# Reading a minibinder interface on a TetR/AcrR regulator

A tryptophan, with its broad double ring, stands out among the helices of this site on the C-terminal domain of a Streptomyces TetR/AcrR family transcriptional regulator. The binder is a 65-residue miniprotein. All structures and binding effects here come from computer predictions rather than measurements.

Target: MYKVTDLEADLVDFAHAWMAPMDQFGDHFSLVRQLRAEIGHIPQEFVDAWRASGPDRALKLVAARFRELADEGLLDAPDPERAAMHFLLLTGSEISDRTYGGVIPMPDEERDELIGSGVRAFLHGYLPRRESSGGA

Starting binder: MSKLFTKEEAFVLFFIFHGMSSEEIKKFFSEEGFSEELEDILERLGYSKEEIEVLDKLYDKLFKR

Predicted structure:
Amino acid sequence: MYKVTDLEADLVDFAHAWMAPMDQFGDHFSLVRQLRAEIGHIPQEFVDAWRASGPDRALKLVAARFRELADEGLLDAPDPERAAMHFLLLTGSEISDRTYGGVIPMPDEERDELIGSGVRAFLHGYLPRRESSGGA
Amino acid sequence: MSKLFTKEEAFVLFFIFHGMSSEEIKKFFSEEGFSEELEDILERLGYSKEEIEVLDKLYDKLFKR
């Protein structure tokens, strides 16, 4: 039977897999920071096209998995895209800030603690509030 | 058991989420030593080659000028 502890473990594994490229390829993310600094000078139509082709499409795929979790009663997430973005922010944003987008390395123990804390915070917000005896 | 993504899928999705080109993804994907081909991962995630070509063109305009 799939338990809340199995869900927590799967979310931790996903966050680790998601964050792994930042540790290895931080130079790439300096270009994203440069775009953010200049985005006010880029026509909105161009920004929108770029987002729709990559970032927004990828987020929709992550959100579809969170929608499946919600359909199974494992999450209370009526807006799965928002839940997916909250998850990614909670598990990755502090790591990104402390490493300057992957430029400065972070000890493994610190990364593990931040990911675990982010997953715990996510679950406090997104686990169904009613007690479930049927889920074991 | 896992209801989320494989390690390979999460890797690819992360780069796409950050708007990276398929050429850059392939370079770093090969450095990881994954046994699957990048194209197989993309197909499993539901990306067509046409969709990736559009992303690559926009990436070139934004990042390789």
């Amino acid at each position: 039977m799939y338990k809340v502890t199995d869900l927590e473990a799967d979310l931790v594994d996903f966050a680790h897999a998601w964050m792994a490229p930042m540790d290895q390829f931080g130079d790439h993310f300096s270009l994203v920071r440069q775009l953010r600094a200049e985005i006010g000078h880029i026509p909105q139509e161009f920004v929108d096209a770029w987002r729709a082709s990559g970032p927004d499409r990828a987020l929709k795929l992550v959100a579809a998995r969170f929608r499946e979790l919600a359909d199974e009663g494992l999450l209370d997430a009526p807006d799965p895209e928002r839940a997916a973005m909250h998850f990614l922010l909670l598990t990755g944003s502090e790591i990104s800030d402390r490493t300057y987008g992957g430029v400065i390395p972070m000890p493994d123990e610190e990364r593990d603690e931040l990911i675990g804390s982010g997953v715990r915070a996510f679950l406090h917000g997104y686990l169904p509030r009613r007690e479930s005896s049927g889920g074991a | 058991m896992s209801k989320l993504f494989t390690k390979e899928e999460a890797f690819v999705l992360f780069f796409i989420f950050h708007g990276m080109s398929s050429e850059e993804i392939k370079k770093f994907f090969s450095e990881e030593g994954f046994s699957e081909e990048l194209e197989d991962i993309l197909e499993r995630l539901g990306y067509s080659k046409e969709e990736i070509e559009v992303l690559d063109k926009l990436y070139d305009k934004l990042f390789k000028r």

Substitutions are always in the binder, and each variant is compared with the current lead, initially the starting sequence.

## F5W, F14E, E51Y

Problem: How does the binder fare with F5W, F14E and E51Y?

Solution: It ranks far worse, with no reliable placement. Binder Phe14 lay against target Trp18, Pro21, Met22 and Phe29, plausibly a poor home for glutamate. The other substitutions disturb a hydrophobic contact and a salt bridge, so the cause is uncertain.

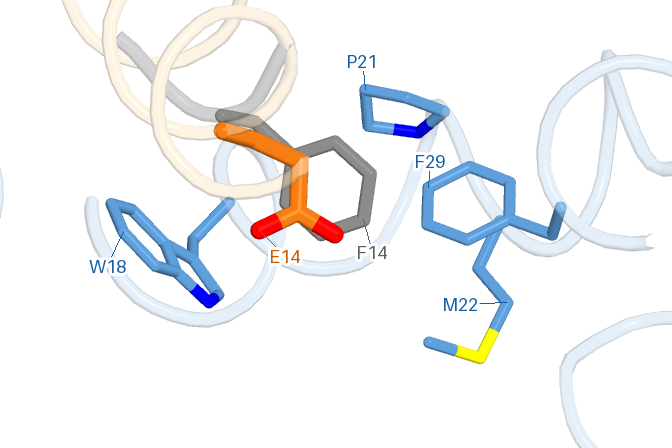
F14E near Trp18 and Phe29, with the old side chain gray, the new orange and target residues blue. Dashes in these pictures mark polar contacts in a single prediction; the text counts only contacts that most of the models share.

## L4I, L55I, L58F

Problem: What comes of the hydrophobic exchanges L4I, L55I and L58F?

Solution: The ranking barely moves, and the lead stays. Binder Phe58 reaches target Ile39, Ile42, Phe46 and Val47, but binder Leu62 and Phe63 leave target Trp50. Gains and losses may cancel.

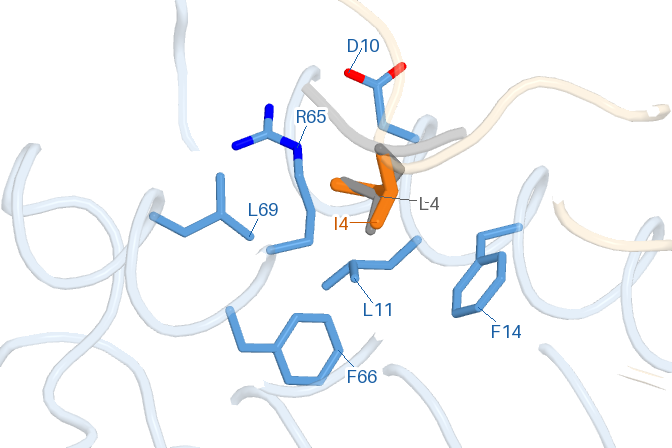
L4I among target Leu11, Phe14 and Phe66.

## F5R, F63R

Problem: What happens when F5R and F63R replace rings with arginines?

Solution: The variant ranks far worse and cannot be placed confidently. Binder Phe5 touched target Phe14, Val62 and Arg65, while binder Phe63 met target Leu31, Leu35 and Trp50. Charge probably suits these largely oily surfaces poorly.

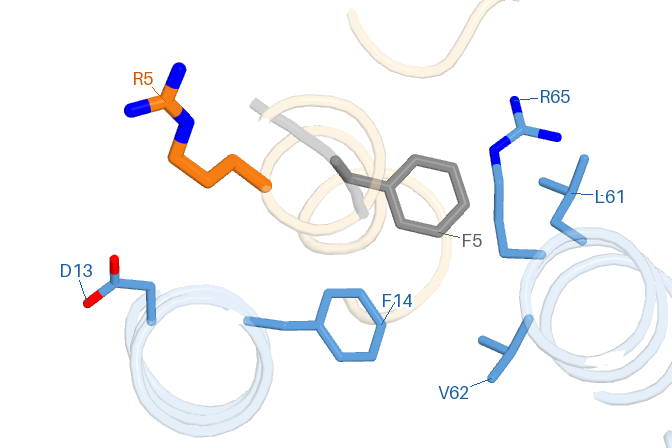
F5R near target Phe14, Val62 and Arg65.

## K3L, V54S

Problem: Where do K3L in the first loop and V54S in helix 4 leave the design?

Solution: It ranks worse. Binder Ser54 gives up valine's faint contact with target Ser53, and position 3 stays peripheral. Such small changes hardly explain the drop.

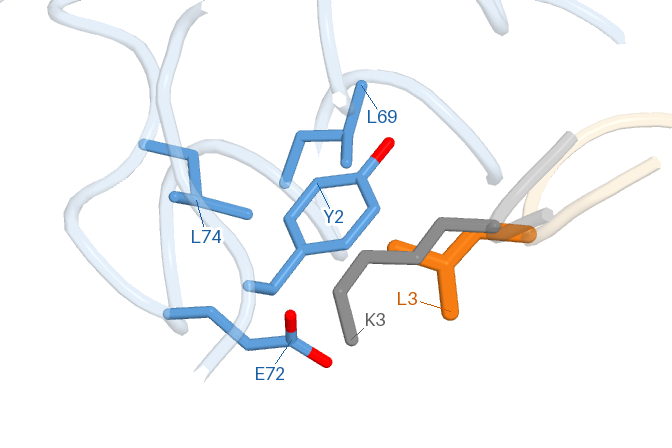
K3L near target Tyr2, Leu69 and Glu72.

## L4F, F5K, F15Q

Problem: How do L4F, F5K and F15Q compare with the lead?

Solution: They rank far worse, leaving the binding position uncertain. Binder Leu4 and Phe5 both covered target Phe14, and binder Phe15 met target Pro21 and Phe25. Polar replacements at 5 and 15 probably weaken this hydrophobic cover.

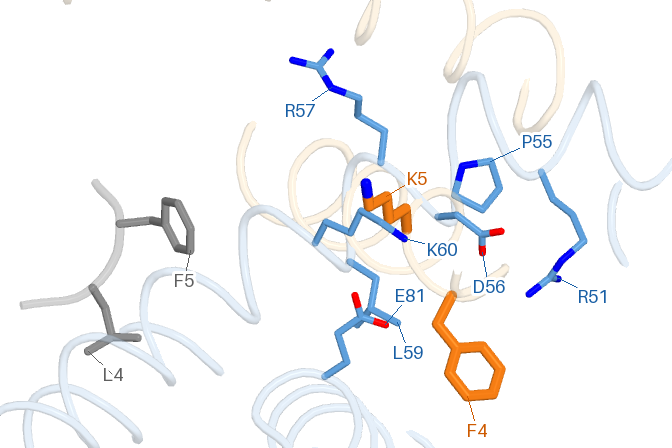
L4F and F5K laid onto the earlier design's pose, with target Pro55, Arg57 and Leu59.

## E24L, L58F

Problem: What follows from E24L in helix 2 with L58F in helix 4?

Solution: This variant ranks better and becomes the lead. Binder Phe58 meets target Leu35, Ile42, Phe46 and Trp50, apparently filling a hydrophobic pocket, while binder Leu24 only grazes target Leu31. L58F was neutral in other company, so it cannot take sole credit.

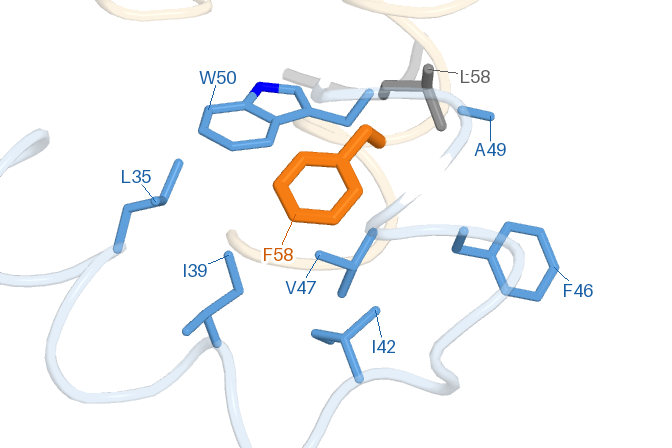
L58F among target Leu35, Ile42, Phe46 and Trp50.

## M1Y, K3N, E51V

Problem: What is the effect of M1Y, K3N and E51V?

Solution: The design ranks far worse. In the current lead, binder Lys3 pairs with target Glu72, and binder Glu51 with target Arg57. Both salt bridges vanish, and binder Tyr1 apparently cannot compensate by touching target Asp6 and Asp10.

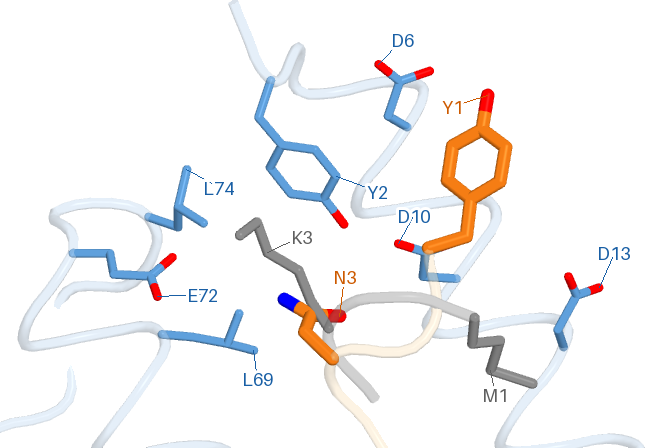
K3N and M1Y near target Asp6, Asp10 and Glu72.

## F17S, Y47I, L62V

Problem: How do the smaller side chains of F17S, Y47I and L62V perform?

Solution: They rank better, and all are carried forward. Binder Ser17 keeps only target Trp18, binder Ile47 moves from target Ser53 and Arg57 to Leu61, and binder Val62 adds target Glu38. Less bulk may ease the fit, though the contacts do not establish this.

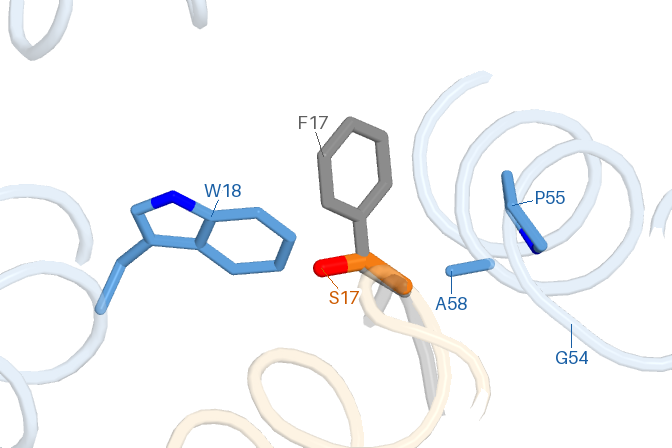
F17S beside target Trp18, Pro55 and Ala58.

## G46T, E51S, R65N

Problem: What do the neutral polar residues of G46T, E51S and R65N bring?

Solution: The variant ranks about level and is not kept. The binder loses salt bridges to target Arg57 and Glu38, while its Thr46 adds a hydrogen bond to Arg57. Neither bridge seems indispensable here.

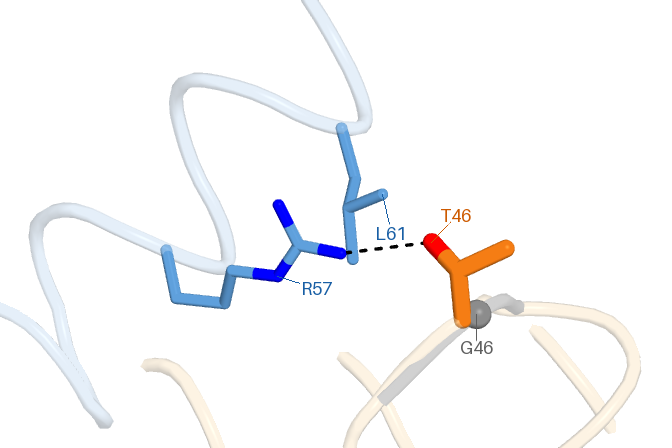
G46T near target Arg57 and Leu61.

## F14K, G46D, V54I

Problem: How does the ranking respond to F14K, G46D and V54I?

Solution: It holds steady, so the lead remains. Binder Lys14 retains target Trp18 and Pro21, perhaps through its hydrocarbon stem, but loses Met22, His28 and Phe29. The other substitutions preserve their contacts.

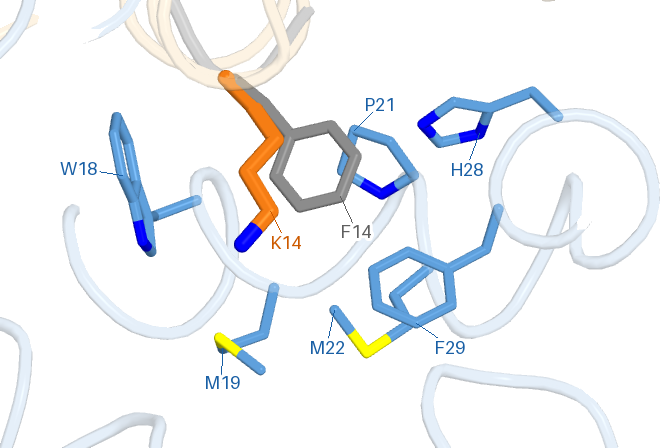
F14K beside target Trp18, Pro21 and Phe29.

## L13D, F58M

Problem: What results from L13D in helix 1 and F58M in helix 4?

Solution: The pair ranks far worse, with no dependable docking. Aspartate replaces a leucine that rested against target Trp18, Ala58 and Leu61, and flexible methionine replaces the ring beside target Trp50. Either could be responsible.

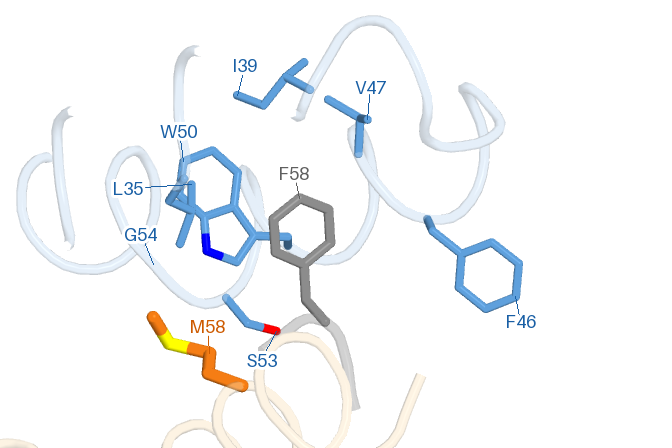
F58M laid onto the earlier design's pose, near target Leu35, Phe46 and Trp50.

## K3W, E51V, F58Y

Problem: Where does the combination K3W, E51V and F58Y rank?

Solution: Far worse than the lead. Binder Tyr58 loses target Leu35, Ile42 and Val47, perhaps because its hydroxyl suits the oily pocket poorly. Salt bridges to target Glu72 and Arg57 also disappear.

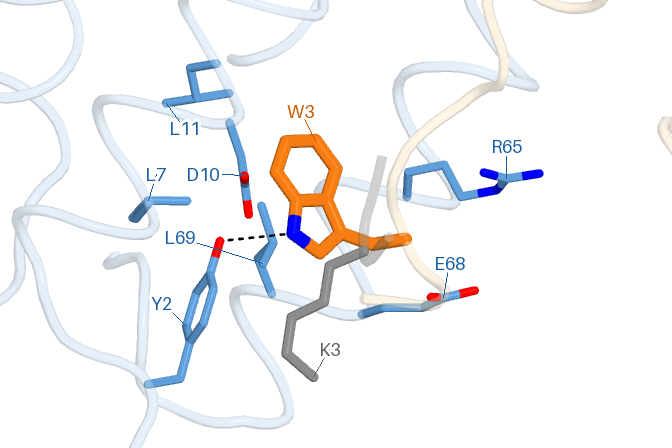
K3W near target Tyr2, Asp10 and Leu69.

## L4Y, G19L, F58L

Problem: What happens with L4Y, G19L and the reversion F58L?

Solution: The variant ranks far worse. Binder Tyr4 leaves target Leu11, Phe14 and Phe66, binder Leu19 loses glycine's backbone hydrogen bond to target Trp50, and binder Leu58 reaches less of the pocket. Each loss may contribute.

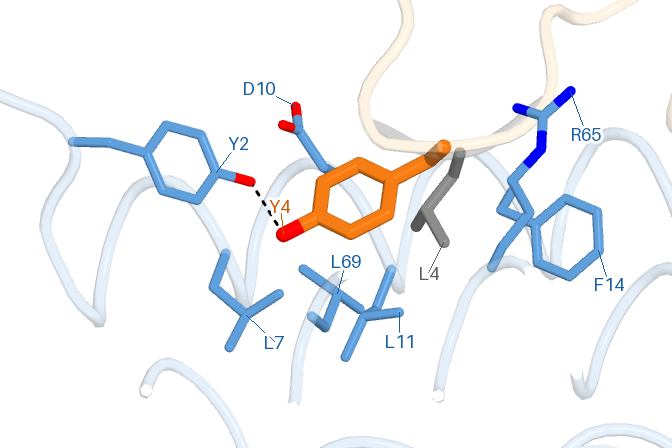
L4Y near target Asp10, Leu11 and Leu69.

## L4W, V54K, F63W

Problem: How do the larger residues of L4W, V54K and F63W fare?

Solution: They rank far worse. Binder Trp4 actually touches more of the target, but binder Lys54 loses target Ala49 and binder Trp63 loses target Leu31. Extra contact need not mean a better fit.

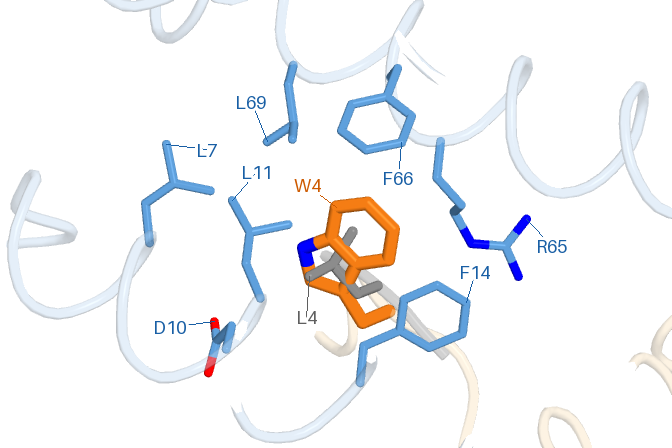
L4W among target Leu11, Phe14 and Phe66.

## F5W, K7M, E32M

Problem: What do F5W, K7M and E32M do together?

Solution: They rank worse. Binder Trp5 adds target Leu61, but neighboring Leu4 loses target Phe66, possibly through crowding. Binder Met32 forfeits a hydrogen bond to target Gln24, and Met7 remains marginal.

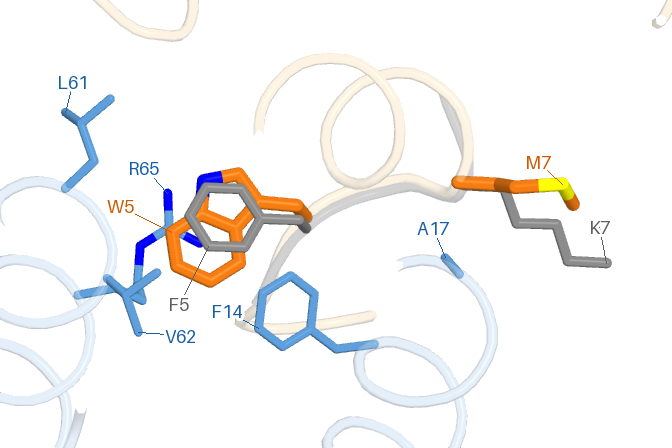
F5W and K7M near target Phe14, Ala17 and Arg65.

## L13I, E51K, F63W

Problem: How does a variant with L13I, E51K and F63W compare?

Solution: It ranks worse. Binder Ile13 leaves target Ala58 and Leu61, and binder Lys51 puts like charge beside target Arg57. These changes may outweigh the wider reach of binder Trp63.

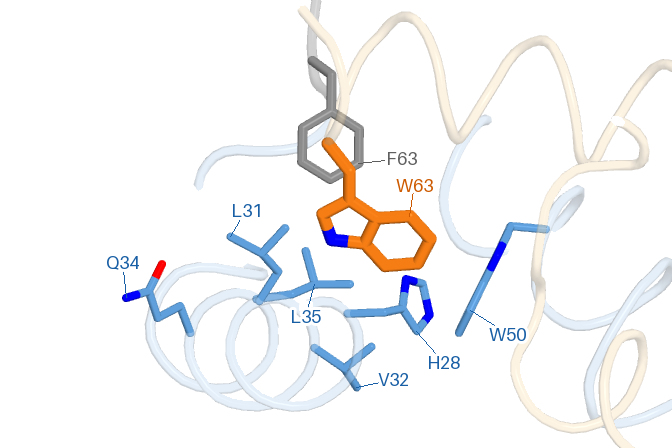
F63W near target Leu31, Leu35 and Trp50.

## F11A, H18Q, F28Y

Problem: What is the outcome of F11A, H18Q and F28Y?

Solution: The design ranks better and takes the lead. Binder Gln18 gains a hydrogen bond to target Arg36. Binder Ala11 withdraws from target Pro21 and Phe25, which binder Tyr28 now covers, suggesting that one ring makes room for another.

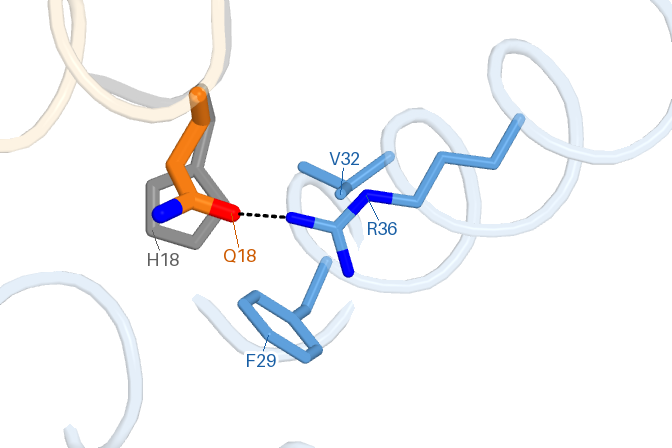
H18Q near target Phe29, Val32 and Arg36.

## G19E, E31M, F58D

Problem: What comes of G19E, E31M and F58D?

Solution: This set ranks worse. Binder Asp58 has no lasting target contact, abandoning the hydrophobic pocket. That probably outweighs the salt bridge from binder Glu19 to target Arg36 and the added contact of binder Met31 with target Gln24.

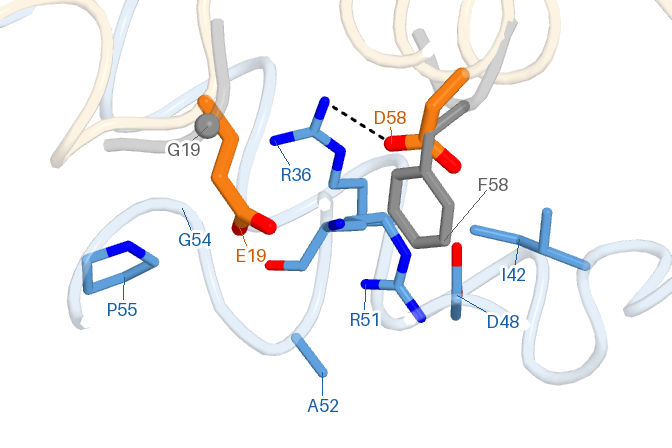
F58D and G19E with target Arg36, Ile42 and Pro55.

## E31R, Y59F

Problem: How do E31R in helix 2 and Y59F in helix 4 affect the ranking?

Solution: It is essentially unchanged, and the lead stands. Binder Arg31 hydrogen-bonds to the backbone of target Gln24, and binder Phe59 settles against target Leu31, without evident benefit.

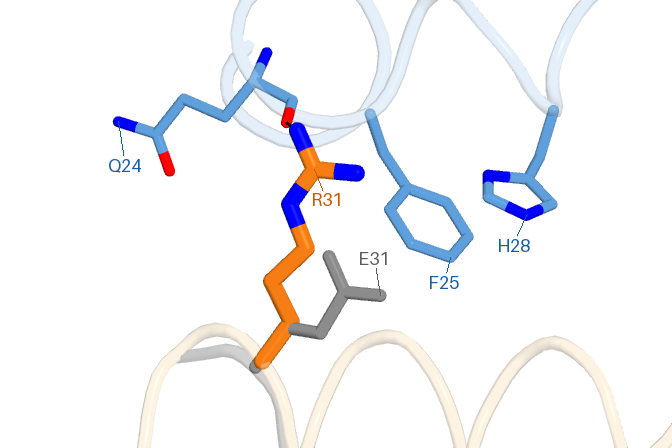
E31R near target Gln24, Phe25 and His28.

## What this target wants

The best design carries F11A, F17S, H18Q, E24L, F28Y, Y47I, L58F and L62V. It ranks far better than the start, with a confidently predicted interface.

Final binder: MSKLFTKEEAAVLFFISQGMSSELIKKYFSEEGFSEELEDILERLGISKEEIEVLDKFYDKVFKR

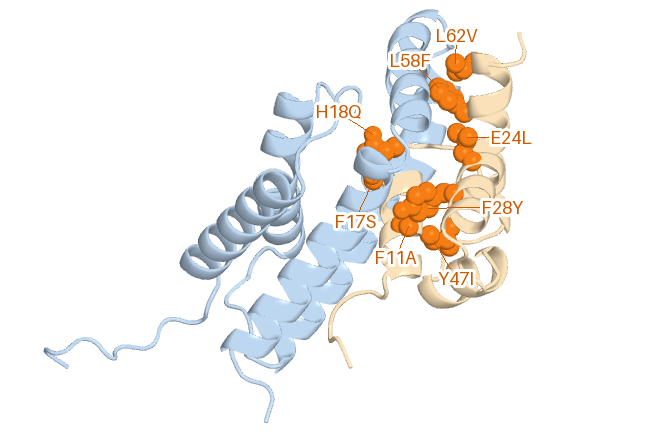
The final complex, with the target pale blue, the binder pale orange and side chains changed from the start as orange spheres.

The predictions favor hydrophobic side chains of suitable shape. Binder Phe58 occupies the pocket of target Leu35, Ile39, Ile42, Phe46, Val47 and Trp50, with binder Val62 and Phe63 alongside. Binder Leu4 and Phe5 cover target Phe14, binder Leu13 meets target Trp18 and Leu61, and binder Phe15 and Tyr28 cover target Pro21 and Phe25.

The favored design also has small residues at binder positions 11 and 17. Its polar links join binder Lys3, Gln18 and the Gly19 backbone to target Glu72, Arg36 and Trp50, respectively.

The predictions disfavor charge at binder positions 5, 13, 58 and 63, aromatic rings at 4, and replacing Lys3 or Phe58. Because substitutions always came in groups, these preferences remain inferences.